Engineer: The target is a bacterial putative addiction module antidote protein.

Target sequence: MLETRTWDAADHLASPDDIAEYLSEALKDGDPGYFEHALGVVARAEGMSSVAASTGLNRENLYRTLSDDSNPRFQTVVKILDSLGLAFDVKPVADSVQTVAH

Starting minibinder: QAASLADLSPKERAYKVRRYKLVLRMMARKFEAENGPGASELFFEQNEDAFIRSQPSPEDRAVARRIMAELRAEQ

Structure prediction before any mutation:
Amino acid sequence: MLETRTWDAADHLASPDDIAEYLSEALKDGDPGYFEHALGVVARAEGMSSVAASTGLNRENLYRTLSDDSNPRFQTVVKILDSLGLAFDVKPVADSVQTVAH
Amino acid sequence: QAASLADLSPKERAYKVRRYKLVLRMMARKFEAENGPGASELFFEQNEDAFIRSQPSPEDRAVARRIMAELRAEQ
């Protein structure tokens, strides 16, 4: 049952598994801008000071990196994911895993 | 306090709507995993009113109703 407070997505991202699922779903639309936005939501929920400390980025750079349309460097995205206990898992494109059973 | 959709640019509004749908789908899937096939309908039944009422304005609540209608149709 939801509380009477303003509903916020971040209140439901409590575990590493929830965070991983959220970020993975954000990637499925194929819109990198939305993934950057979603990463920013997660980082703010975890705490920008904590993420900055774990990644070695100062807070100002982290805020800029996680702003919409910033196009962060890939190594920065990897560092942020690592600070959250996460990593990318690269898989074959769906066409190489044909849905027709043989 | 709470950011109304009226205070957001079209892009920010779209991102907020996508975020709501994404999180609610995740919650419904978790509920179904815990309670068996088809339980997602019960999840939406139990949580729809609270989600809509938590929104800060009538416009936000109208959007929340559309989100719920879309998510329930996906089930």

Analyst: Every structure and effect here comes from a model's prediction of the interface, not from measurement.

Engineer: What does R18Y do to the binder?

Analyst: Computed binding goes down. Binder R18, in helix 1, forms salt bridges with target D29 and D31, which uncharged tyrosine cannot do. That is a plausible cause, though the variant has no reliable placement on the target. The start remains the parent sequence.

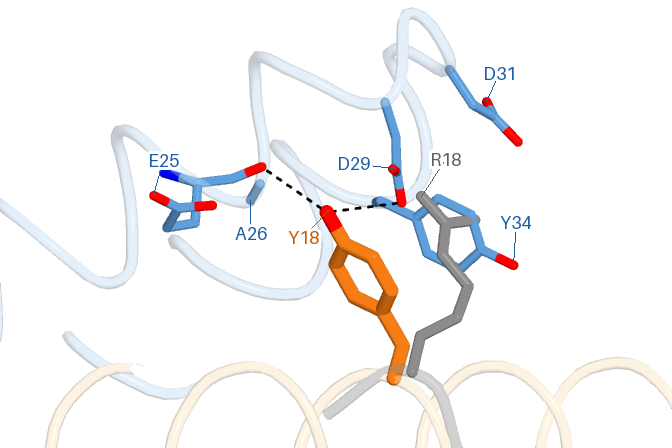
R18Y near target D29, D31 and Y34, with the old side chain gray, the new one orange and target residues blue. Dashes in these pictures mark polar contacts in a single prediction; the text follows the consensus of the predictions, so the two can differ.

Engineer: What about M27V?

Analyst: It is predicted to be neutral and is not kept. Methionine and valine both rest against target H12, so a shorter hydrophobic side chain seems sufficient.

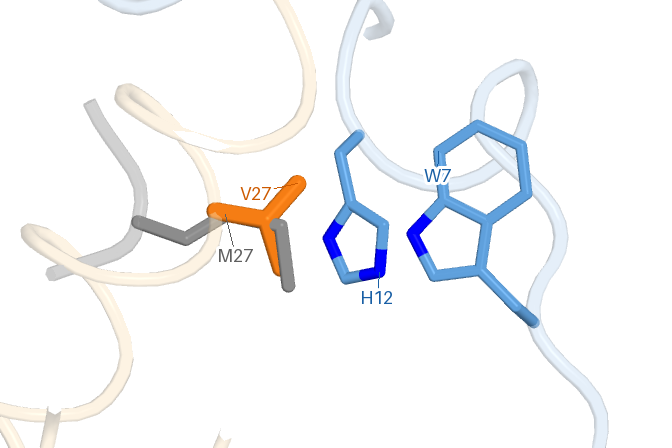
M27V beside target W7 and H12.

Engineer: And Y15G+R29E+F51W?

Analyst: Predicted affinity is lower. Glycine removes a ring that lies against target Y34, H37 and D68, glutamate reverses a charge paired with target E21 and E25, and tryptophan adds bulk by target L2 and W7. Any could contribute, and the new arrangement is uncertain.

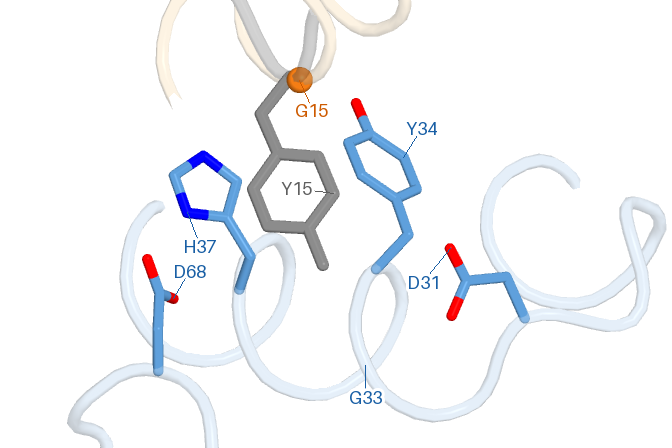
Y15G laid onto the earlier pose, near target Y34, H37 and D68.

Engineer: How does Y15N+Q46F+S54T fare?

Analyst: This design is predicted to impair binding. Binder Q46 and S54 only graze the target's N-terminal stretch, so losing the Y15 ring is the likelier cause. However, the changes come together and the new contacts cannot be assigned confidently.

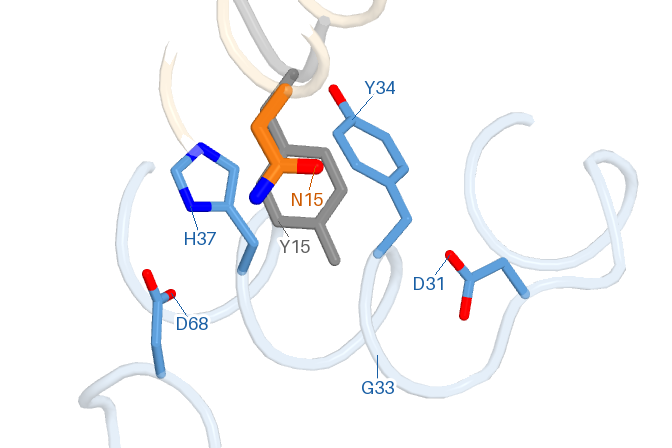
Y15N with target D31, Y34 and H37.

Engineer: What happens with R19G?

Analyst: Computed binding goes up, making this the parent sequence. The helix 1 arginine touches target A9, Y22 and V41 and hydrogen-bonds to H37. Glycine keeps only the backbone hydrogen bond to target Y34, while binder Y15 gains a hydrogen bond to target D31 and binder E12 comes near the like-charged target D68. Perhaps the long side chain crowds this spot, and the helix settles better without it.

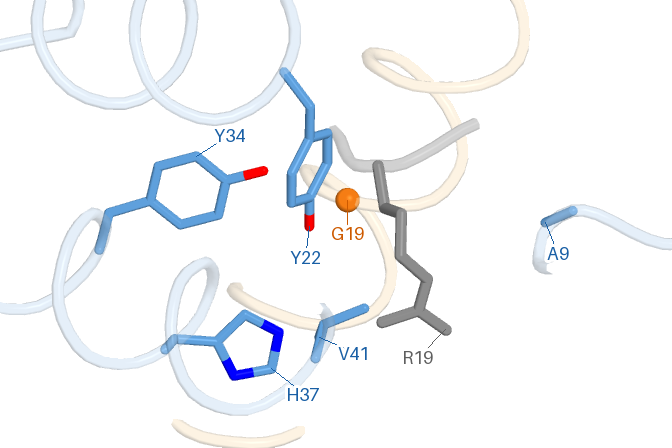
R19G among target A9, Y22, Y34, H37 and V41.

Engineer: What is the effect of A2P?

Analyst: Predicted affinity is about the same. Proline in the binder's N-terminal loop reaches target T6, where alanine has no stable contact, but the change is not carried forward.

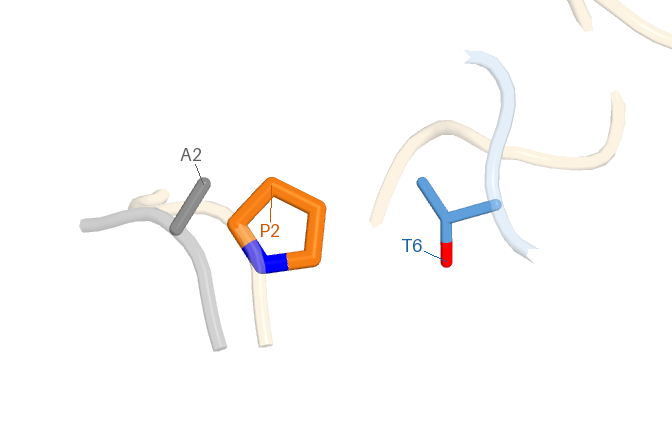
A2P next to target T6.

Engineer: And A50Y?

Analyst: It is predicted to improve binding and joins the parent sequence. The helix 2 alanine hardly reaches target W7. Tyrosine lies against target W7 and E3 and hydrogen-bonds to the R5 backbone, while binder S54 gains a backbone hydrogen bond to target T6. A ring with a polar tip probably suits this stretch, which offers both an indole and accessible backbone.

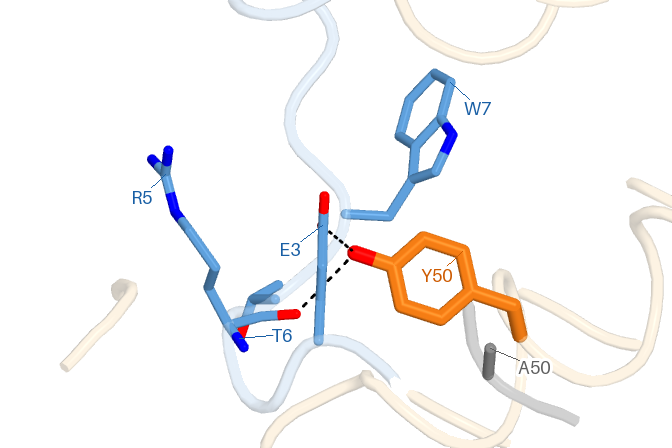
A50Y with target E3, R5, T6 and W7.

Engineer: How about P37S?

Analyst: Computed binding holds level, and the parent sequence stays. Neither residue at this binder loop position makes lasting contact with the target.

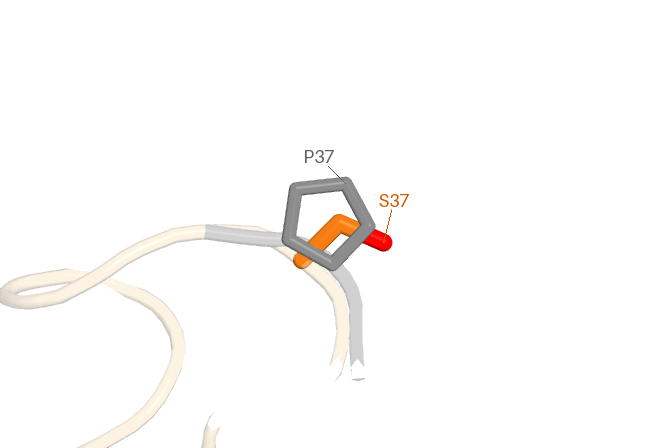
P37S, with no target residue close enough to draw.

Engineer: What does Y15L do?

Analyst: Predicted affinity is much lower. Binder Y15 sits against target D31, G33, Y34 and H37, hydrogen-bonding to D31 and the Y34 backbone. Leucine retains packing with Y34 and H37 but neither bond, and the bond from binder S54 to target T6 also disappears. This single change suggests that hydrophobic bulk cannot replace tyrosine's flat ring and hydroxyl.

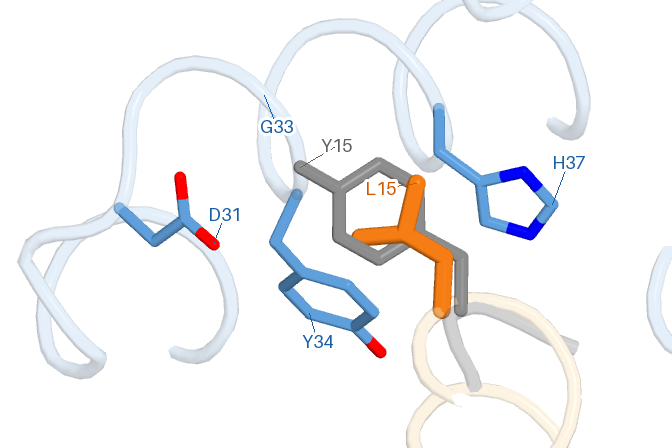
Y15L against target D31, G33, Y34 and H37.

Engineer: And Y15H+G19M+Q55Y?

Analyst: Computed binding goes down sharply. Histidine preserves the hydrogen bond to target D31 but packs only with Y34. Methionine meets target Y22 and loses glycine's backbone bond to Y34, while binder position 55 stays peripheral. A smaller ring at 15 and renewed bulk at 19 may both matter.

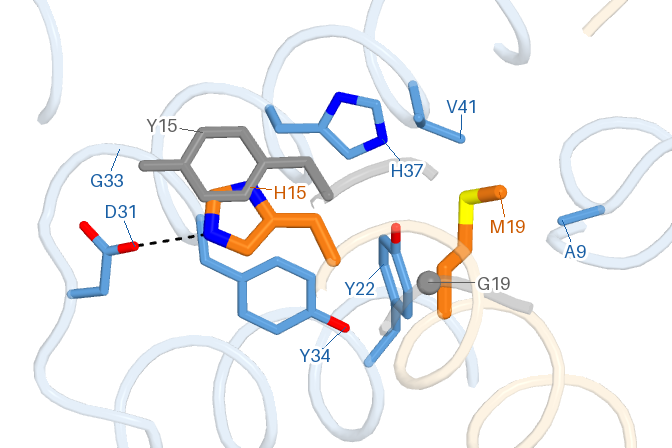
Y15H+G19M near target Y22, D31, Y34 and H37.

Engineer: What comes of Y15E+R29M?

Analyst: The pair is predicted to be strongly deleterious. Glutamate still touches target Y34 and H37, but loses tyrosine's hydrogen bonds and puts negative charge near target D68. Methionine gives up the salt bridge to target E21. Both seem ill suited to this acidic surface.

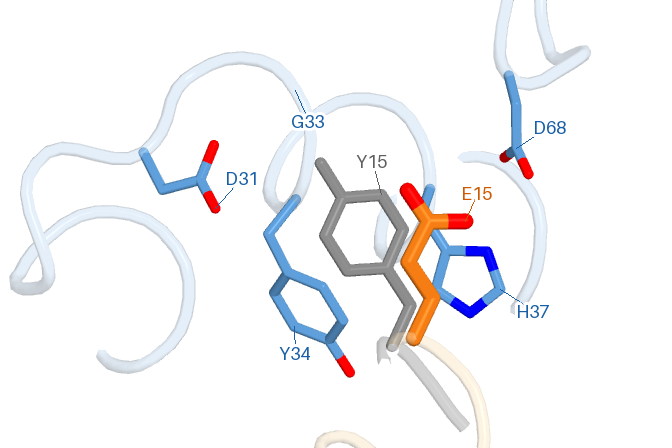
Y15E with target D31, Y34, H37 and D68.

Engineer: How does M26N+R29I compare?

Analyst: Predicted affinity is lower. Binder M26 spans target D18, E21 and Y22, whereas the shorter, polar asparagine reaches only E21. Isoleucine drops the salt bridge to target E21, so lost packing and lost charge pairing cannot be separated.

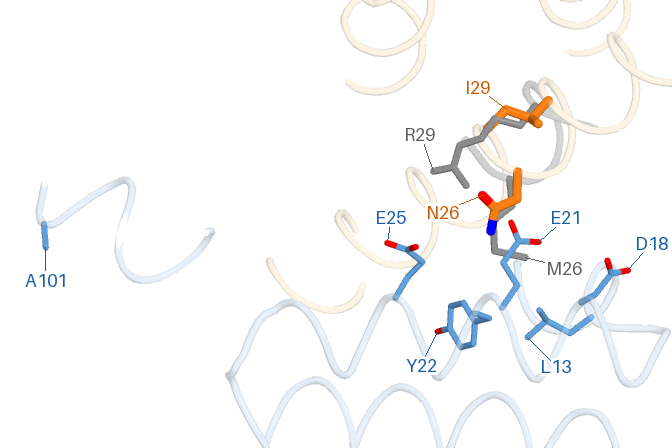
M26N+R29I beside target D18, E21, Y22 and E25.

Engineer: What about A2P+S54N?

Analyst: The pair is predicted to be beneficial, and both enter the parent sequence. Proline extends the loop's contact from target T6 to D8. Asparagine trades serine's hydrogen bonds for a backbone-to-backbone bond with target W7 and lies against both T6 and W7. Binder Q1 also gains a hydrogen bond to target T6. A2P alone is neutral in an earlier background, which points tentatively to S54N or the combination.

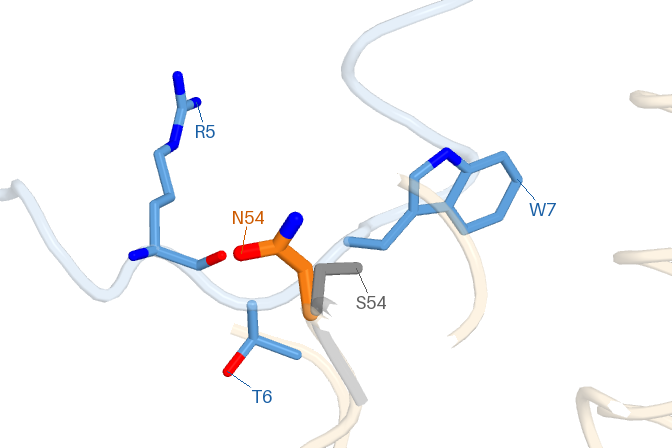
S54N alongside target R5, T6 and W7.

Engineer: And A3P+E12Q?

Analyst: Computed binding is essentially unchanged, so neither is kept. Binder position 3 stays off the target. Glutamine still touches target D68 and removes a negative charge near D68 and D69, yet that apparent relief brings no clear gain here.

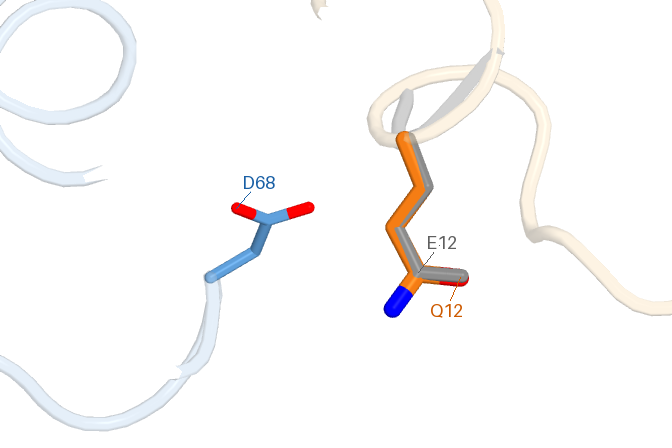
E12Q next to target D68.

Engineer: What does R18I+V23H+Y50N do?

Analyst: It is predicted to impair binding severely, and no dependable pose emerges. The design removes the charge bridging target D29 and D31, puts a larger polar ring where valine meets target A9 and Y22, and takes an aromatic partner from target W7. Each one's share is unknown.

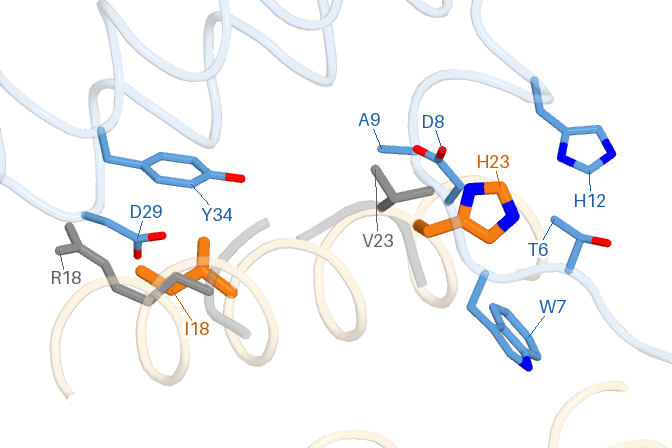
R18I+V23H near target A9, H12, D29 and Y34.

Engineer: How about Y15R+G19M+M26I?

Analyst: Computed binding goes down. Arginine forms salt bridges with target D29 and D31, and methionine touches target Y22, E25, A26 and Y34. However, position 15 leaves target G33 and H37, position 26 leaves target Y22, and binder K11 loses its bridge to target D69. The new contacts apparently do not make up for the old.

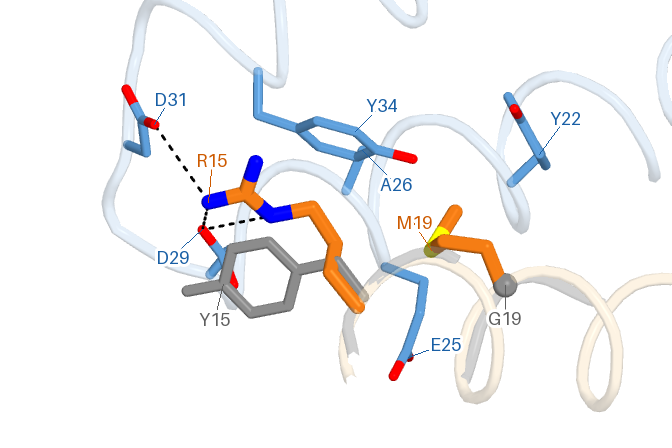
Y15R+G19M, with the old binder laid onto the new pose, near target Y22, D29, D31 and Y34.

Engineer: And K11I+M27V+F51L?

Analyst: Predicted affinity is far lower. The salt bridge to target D69 goes, the binder shifts, and its R18 loses a backbone hydrogen bond to target Y34. Valine and leucine still touch target H12 and W7, respectively. Since M27V alone is neutral in the starting design, K11I and F51L are the likelier causes.

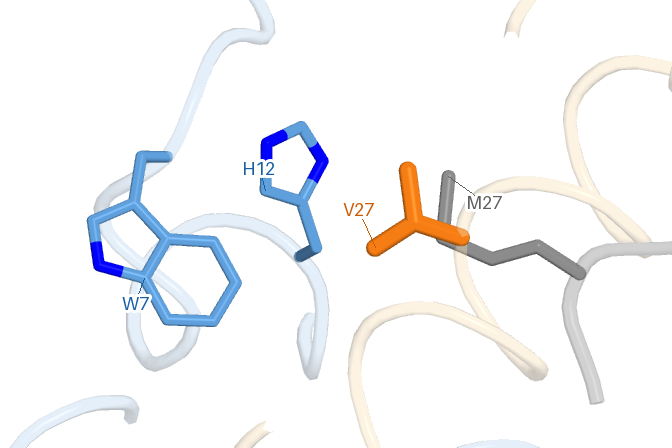
M27V with target W7 and H12.

Engineer: What happens with P2H+E12Y+G19T?

Analyst: The design is predicted to be neutral and is not adopted. Histidine keeps contact with target D8 but not T6. Tyrosine hydrogen-bonds to target D69 and the D68 backbone, and threonine to target Y22, Y34 and H37. Losses elsewhere, including the bridge from binder K11 to target D69, may offset these gains. Position 19 seems to have room for a small polar side chain.

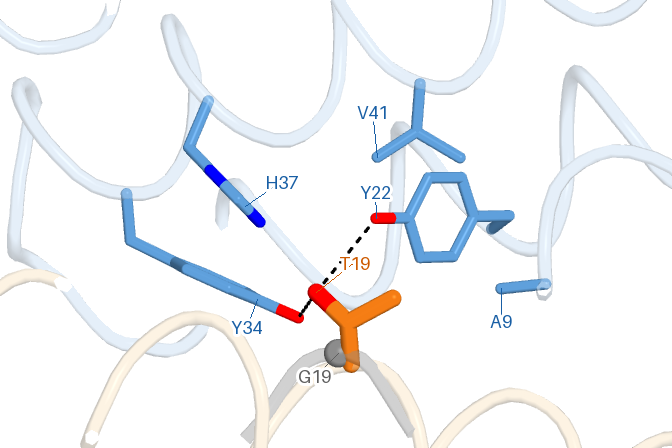
G19T among target Y22, Y34 and H37.

Engineer: What about E12Q+R13K+V63A?

Analyst: Predicted affinity is higher, and all three join the parent sequence. Glutamine again removes like charge near target D68 and D69, but it gives no gain alongside A3P. Binder positions 13 and 63 make no persistent target contact, and binder Q1 loses its bond to target T6. The contacts do not explain this result.

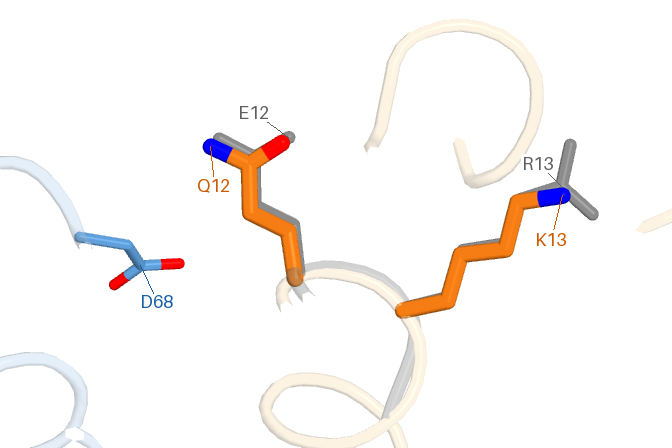
E12Q+R13K near target D68.

Engineer: Which design is best overall?

Analyst: That last one, carrying A2P+E12Q+R13K+R19G+A50Y+S54N+V63A. Its predicted affinity is far higher than the start's, and its interface is modelled with confidence.

Final sequence: QPASLADLSPKQKAYKVRGYKLVLRMMARKFEAENGPGASELFFEQNEDYFIRNQPSPEDRAAARRIMAELRAEQ

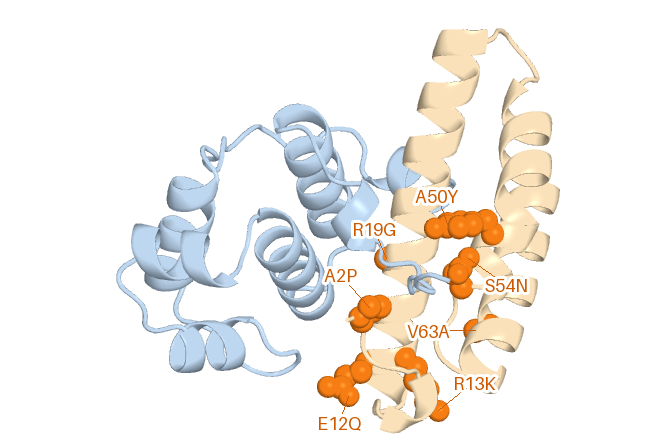
The final complex, with the target pale blue, the binder pale orange and side chains that differ from the start as orange spheres.

Engineer: What does this target want from a binder?

Analyst: The predictions favor a first helix with tyrosine at 15, hydrogen-bonded to target D31 and set against G33, Y34 and H37, and a small residue at 19, with glycine best supported. They favor positive side chains facing the target's acids: binder K11 with D69, R18 with D29 and D31, R29 with E21, and K30 with D18, although K30 is never varied.

Hydrophobic binder residues L22, V23 and M26 cover target Y22, and methionine or valine at 27 meets target H12. Target W7 forms another anchor, surrounded by binder Y20, L24, Y50 and F51 and held by the backbone of N54, with tyrosine preferred to alanine at 50.

The predictions argue against replacing binder Y15 or R18 and against long side chains at 19. Less directly, since that evidence comes from combined changes, they disfavor removing the positive charge at 11 or 29 and trimming the side chains at 26 or 51.